Editing a minibinder against an HTH gntR-type domain-containing protein

Our target is an HTH gntR-type domain-containing protein from Eubacteriales, possibly just one domain of it: MIALDFQSRVPIYEQLVNGIIRLRILGVLTPDEQLPAVRSLAVTLAINPNTVQKAYQLLEEQQIIYSLPGKGSFIKPLENQKLLEMKETSERLKKAAVNAFEKGLPLGESLQIIHEAYERGMKYD

We start from this 83-residue minibinder: PTLEERIDAILEDYIAEQFRKLMRAGVSTTRLLGIVLGLMNYEEKKAERLGLSEEALQRAYARTARAYREAKAEVDEERRRAQ

This is the structural model for those sequences.
Amino acid sequence: MIALDFQSRVPIYEQLVNGIIRLRILGVLTPDEQLPAVRSLAVTLAINPNTVQKAYQLLEEQQIIYSLPGKGSFIKPLENQKLLEMKETSERLKKAAVNAFEKGLPLGESLQIIHEAYERGMKYD
Amino acid sequence: PTLEERIDAILEDYIAEQFRKLMRAGVSTTRLLGIVLGLMNYEEKKAERLGLSEEALQRAYARTARAYREAKAEVDEERRRAQ
Repeated sequence: MIALDFQSRVPIYEQLVNGIIRLRILGVLTPDEQLPAVRSLAVTLAINPNTVQKAYQLLEEQQIIYSLPGKGSFIKPLENQKLLEMKETSERLKKAAVNAFEKGLPLGESLQIIHEAYERGMKYD
Repeated sequence: PTLEERIDAILEDYIAEQFRKLMRAGVSTTRLLGIVLGLMNYEEKKAERLGLSEEALQRAYARTARAYREAKAEVDEERRRAQ
């Protein structure tokens, strides 16, 4: 079973970041739970440790995890579930945009679609 | 329950049992998380191939997560009682 899509245009480290955020939202990873060591996860996923390290760095910068020197990295307690849901929603939008580009939809047309979708939502709020 | 709901429950129970077996066998948390990520990637690829809705994909993610959480809770309780 392949945990990551090596054929995707989405960088591997970004896939890992998004996967960990999803696991946190869904309760697979719980507050203060220790994440696997970088090298252990890299072996398990068959990827470069530098890729896992970059993913963990980004997760820390986004305040999804925290690190304790000599002890490892841990899931930061949920302070704002809305923020995590917005990050996941943003990733889905990005993925749709990449697919639109691959299918040849012009950028201007994509922007118009998004604009109209937001206008429709605002009218019914 | 609908046929879809019954199939979903059967799949969840099957997945949870596989996680319980792995946890009882001492498979590391690192390996278990890799397996969860793999199952979710599999569901994503399946949804793309079959043209399933975003809602169907989110239900599949949730099923995997519930199965993992339920398996972990059960095994953790067993270990606590054995101490």

The site combines a largely nonpolar patch of the target, including Gly19, Leu23, Leu26, Val28, Leu29 and Pro36, with its N-terminal residues and the charged side chains of Asp5, Arg22 and Arg92. The binder meets it with its second and third helices. All structures and binding changes here are computed predictions, not measurements. Edits are always to the binder, and we compare each variant with the parent, the best design up to that point.

We begin with L37I. Leu37, on the binder's second helix, rests against the target's Gly19 and Leu23. The variant scores far below the parent, and no reliable bound arrangement emerges. Isoleucine is as large and as nonpolar as leucine but branches closer to the backbone, so shape probably matters here.

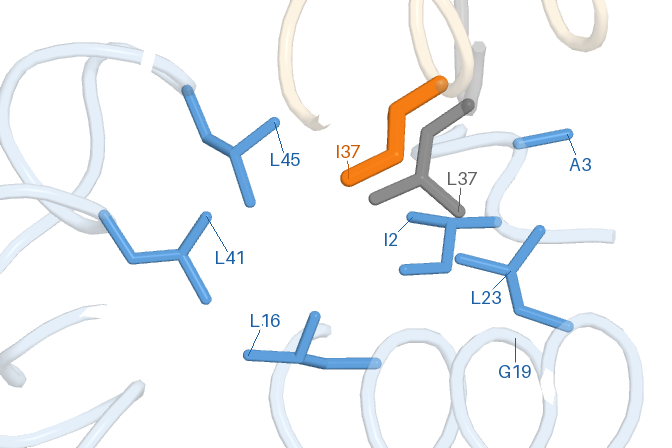
L37I, with the old side chain in gray, the new one in orange, and target residues including Gly19 and Leu23 in blue. Here and below, any dashes link polar atoms that lie close in one sampled model; a bond that most other predictions lack is treated as absent in the text.

Next is E54A, on the third helix, where Glu54 forms a salt bridge with the target's Arg92. This edit is predicted to be strongly deleterious. The binder can no longer be placed with confidence. Alanine gives up both charge and reach, and either loss could be responsible.

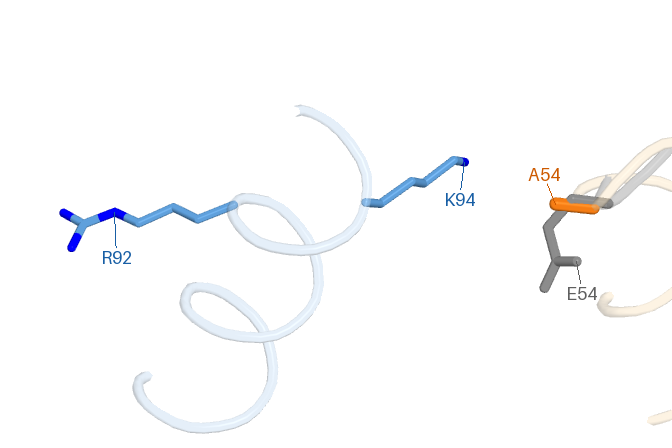
E54A beside the target's Arg92 and Lys94.

With L33I we change a leucine that lies against the target's Leu29 and Pro36. The variant scores above the parent and takes its place. Ile33 contacts the target's Leu23 instead, and the binder's Val36 picks up the target's Val28. The altered branching may let the helix settle differently into the nonpolar patch.

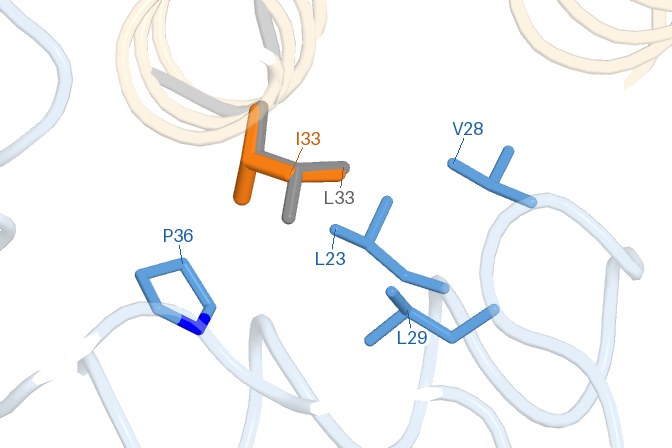
L33I among the target's Leu23, Val28, Leu29 and Pro36.

Now take K45R. Lys45 lies along the target's Asp5 and makes a salt bridge with it. The edit is predicted to be deleterious. Arg45 only grazes Asp5, and the binder's Tyr42 loses contact with the target's Met1. The charge is unchanged, so arginine's broader tip presumably fits the local geometry less well.

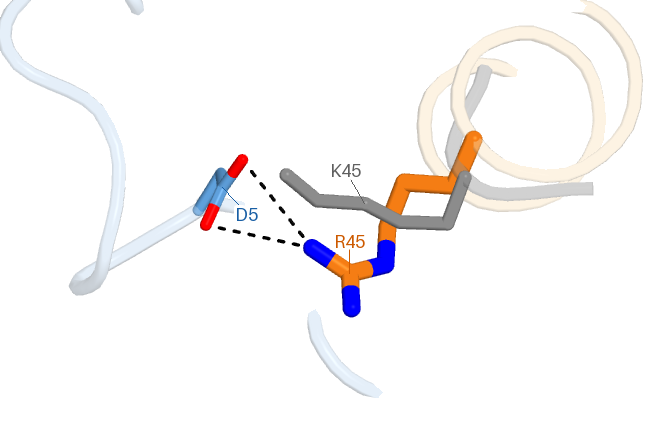
K45R and the target's Asp5.

M40W replaces a methionine that, in this parent, touches the target's Arg22, Leu23 and Leu26. It is predicted to be beneficial, and we carry it forward along with Ile33. Trp40 keeps the same partners, and its broad ring plausibly covers them more fully. Its neighbors adjust too: Ile33 gains the target's Pro36, Val36 trades the target's Val28 for Leu23, and Glu44 forms a salt bridge with the target's Arg22, while Tyr42 leaves the target's Met1.

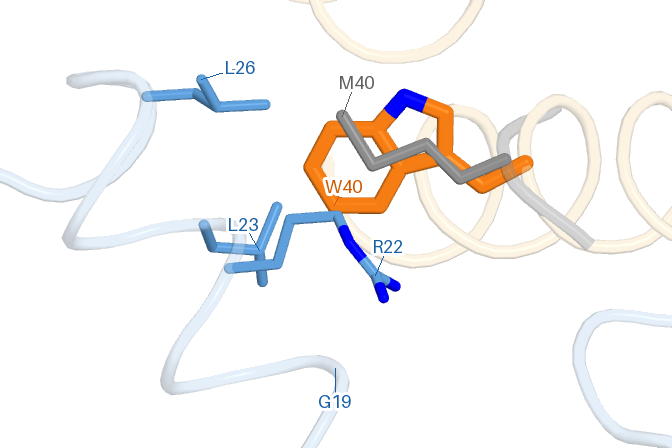
M40W with the target's Gly19, Arg22, Leu23 and Leu26.

We return to the leucine over the target's Gly19 and Leu23 with L37K. The result scores far below the parent, with no dependable model of the complex. A likely reason is the cost of burying a charge against a nonpolar surface.

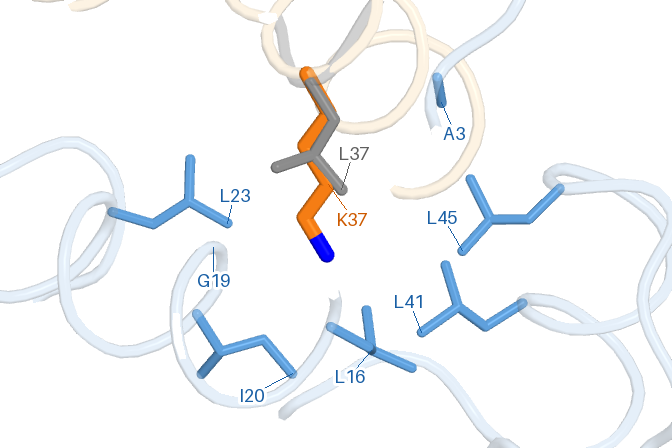
L37K, laid onto the parent's pose, near the target's Gly19, Ile20 and Leu23.

L37N puts asparagine in place of that same leucine, facing the same target residues. The prediction is strongly deleterious, and the binder's placement is uncertain. Asparagine roughly resembles leucine in outline but is polar. Taken together, the edits at this position suggest a need for both leucine's shape and its nonpolar character.

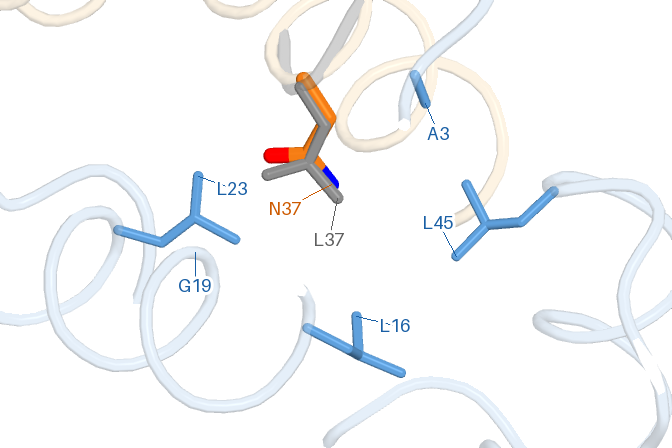
L37N, superimposed on the parent's pose, with the target's Ala3, Gly19 and Leu23.

On the third helix, Y61D changes a tyrosine that leans on the target's Arg22. This variant falls far below the parent and yields no trustworthy binding mode. Although aspartate could in principle pair with arginine, it is short, and it probably cannot replace the flat surface that a ring offers.

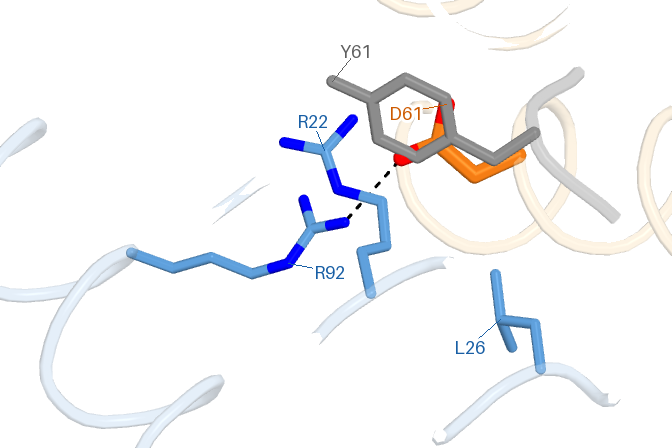
Y61D with the target's Arg22, Leu26 and Arg92.

E54Y revisits Glu54, which in the current parent only brushes the target's Arg92. The edit is predicted to be neutral, so the parent stays. Tyr54 makes similarly light contact. A negative charge therefore seems dispensable here, at least in this background. Side-chain size might explain the contrast with alanine, but those variants also have different parents.

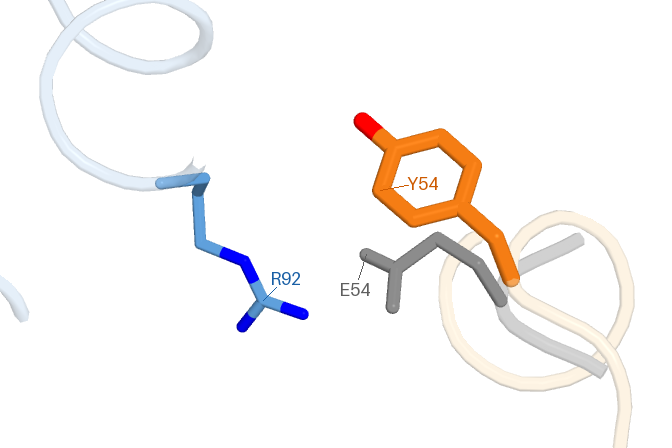
E54Y next to the target's Arg92.

Consider A65S, at a small residue that sits against the target's Leu26. It scores far below the parent, and the complex cannot be modelled with confidence. Serine adds just a hydroxyl, but that group may be stranded without a hydrogen-bond partner against leucine. Serine also favors helices less than alanine does.

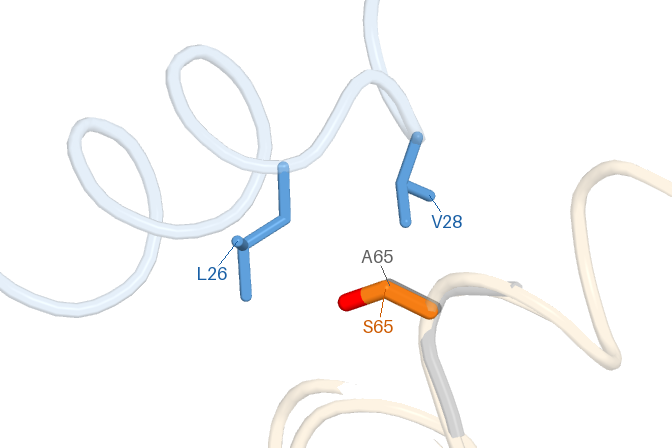
A65S, overlaid on the parent's pose, with the target's Leu26 and Val28.

I33A shortens the isoleucine that now contacts the target's Pro36. This is predicted to be highly deleterious, leaving no convincing docked structure. Leucine and isoleucine both reach the nonpolar patch from here, whereas a lone methyl group probably leaves a gap.

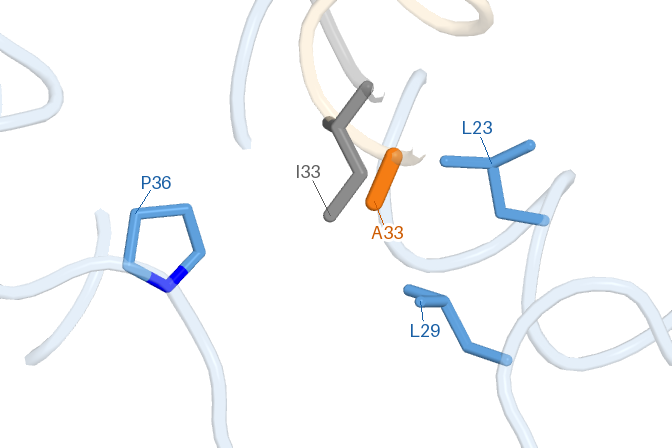
I33A with the target's Leu23, Leu29 and Pro36.

The next variant is N41T+E54Q+Q58Y+Y61F. In the parent, Asn41 hydrogen-bonds to the backbone of the target's Ile2 and touches its Ala3. Glu54 and Gln58 skim the target's Arg92, and Tyr61 rests on its Arg22. The combination scores far below the parent.

Thr41 now bonds to the target's backbone at Ala3 and contacts its Asp5. Gln54 has no lasting partner, Tyr58 reaches the target's Leu84, and Phe61 keeps the contact with Arg22. The shifted hydrogen bond is one possible cause, but we cannot assign the loss to any single edit.

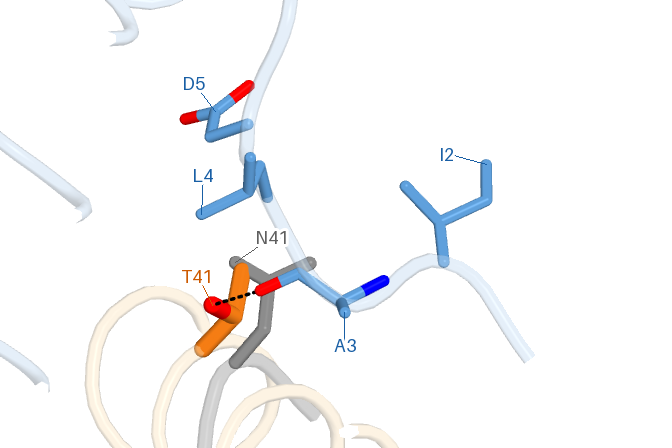
N41T, from the combined variant, beside the target's Ile2, Ala3, Leu4 and Asp5.

N41D changes only that asparagine, the partner of the target's Ile2 and Ala3. The predicted effect is strongly deleterious. Asp41 still touches Ala3, but the backbone hydrogen bond is gone, and the binder's Lys45 loses its packing and salt bridge with the target's Asp5. Asparagine can donate a hydrogen bond and charged aspartate cannot, which may explain this, as might repulsion from Asp5.

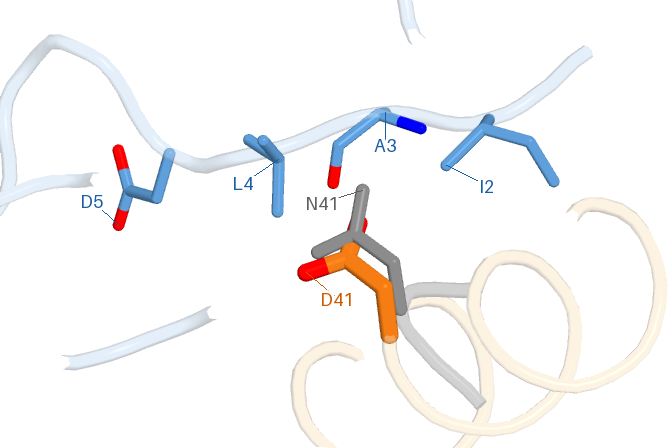
N41D alongside target residues Ile2 through Asp5.

Y68H alters the tyrosine that covers the target's Val28. The variant scores far below the parent, without a well-defined position on the target. Histidine is aromatic too, but its smaller, more polar ring is probably a poor match for valine.

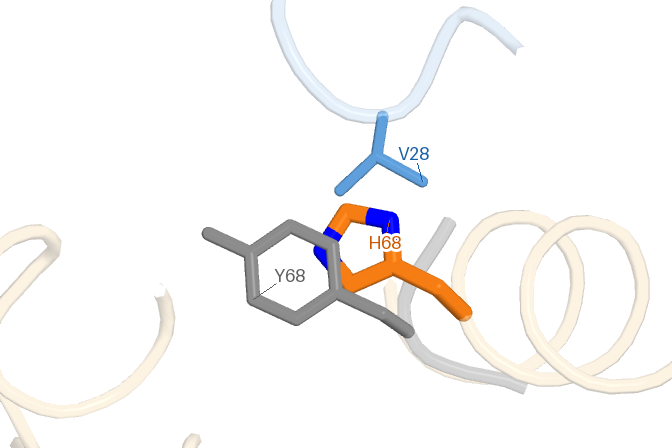
Y68H and the target's Val28.

In Q58R, the old glutamine makes only glancing contact with the target's Arg92. This one scores below the parent. Arg58 finds no consistent partner, so the contacts explain little, though a positive charge near Arg92 could be unfavorable.

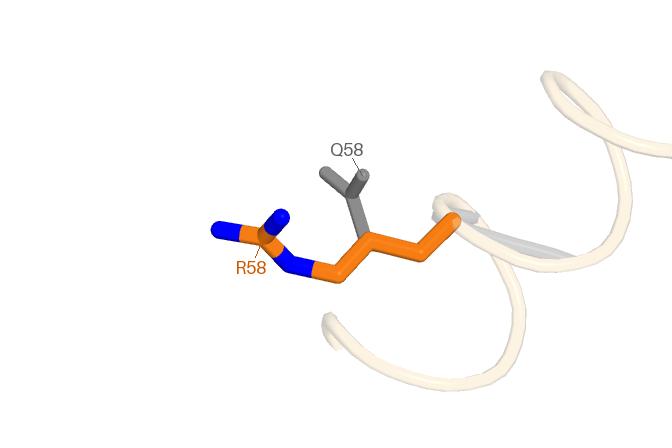
Q58R, with the parent laid onto the variant's pose and no target residue near enough to draw.

Now we have L11K+I33L+G34A+A62D. Leu11, on the first helix, has no regular contact with the target, while Ile33 touches the target's Pro36. Gly34 lightly meets the target's Ala3, Thr44 and Leu45, and Ala62 just reaches its Leu26. Together the edits are predicted to be beneficial, and all four pass into the new parent.

The restored Leu33 contacts the target's Leu29 as well as Pro36, while the binder's Thr30 loses the target's Ser40. Lys11 stays out of the interface, and Ala34 and Asp62 keep the faint contacts of their predecessors. Alanine may steady the helix better than glycine, or leucine may fit better now that Trp40 is present, but the variant isolates neither effect.

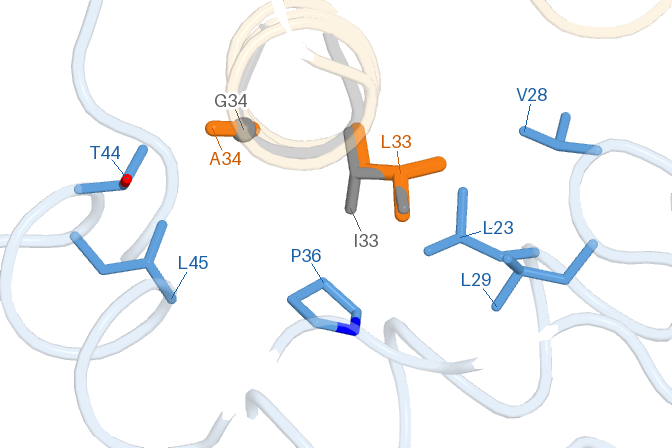
I33L+G34A, from the combined variant, with target residues including Leu29, Pro36, Thr44 and Leu45.

On this new parent we meet Y68H again, with Tyr68 still against the target's Val28. It is predicted to be strongly deleterious, and no credible complex results. Seeing this in two backgrounds supports the idea that the contact needs a larger, less polar ring than histidine's.

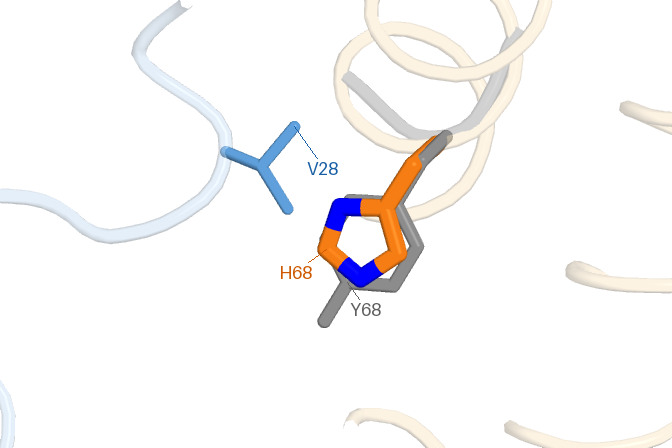
Y68H in the updated parent, beside the target's Val28.

The best design overall is thus L11K+G34A+M40W+A62D relative to the start, with position 33 back at leucine. It scores far above the starting design, and its interface is predicted with confidence. Its sequence is: PTLEERIDAIKEDYIAEQFRKLMRAGVSTTRLLAIVLGLWNYEEKKAERLGLSEEALQRAYDRTARAYREAKAEVDEERRRAQ

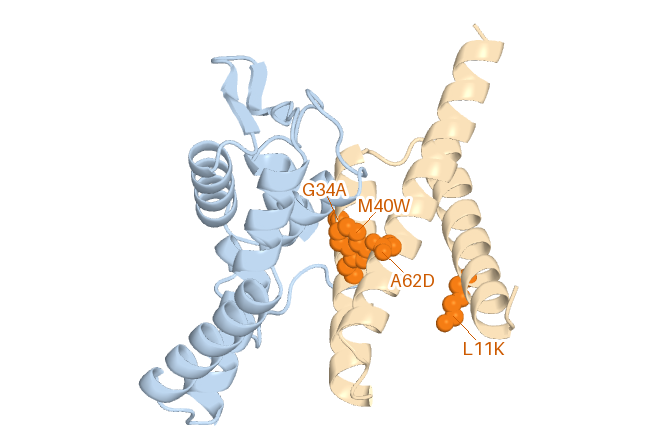
The whole final complex, with the target in pale blue, the binder in pale orange, and side chains that differ from the start as orange spheres.

So what does this target want from a binder? On the second helix, the predictions favor a closely fitted nonpolar face: leucine at 37 over the target's Gly19 and Leu23, tryptophan at 40 across its Arg22, Leu23 and Leu26, and leucine or isoleucine at 33 near its Pro36. Alongside these, they favor asparagine at 41 to bond with the target's backbone, and lysine over arginine at 45 beside the target's Asp5.

On the third helix, they favor tyrosines at 61 and 68 against the target's Arg22 and Val28, with alanine at 65 against its Leu26. The binder's Glu54 and Gln58 make polar contacts with the target's Arg92 in the final model, although an earlier parent tolerates tyrosine at 54.

The predictions argue against polar replacements at 37, 65 and 68, alanine at 33 or 54, aspartate at 41 or 61, and arginine at 58. Even a conservative edit needs judging in its own setting, since leucine to isoleucine is predicted to help the starting design at 33 and to harm it badly at 37.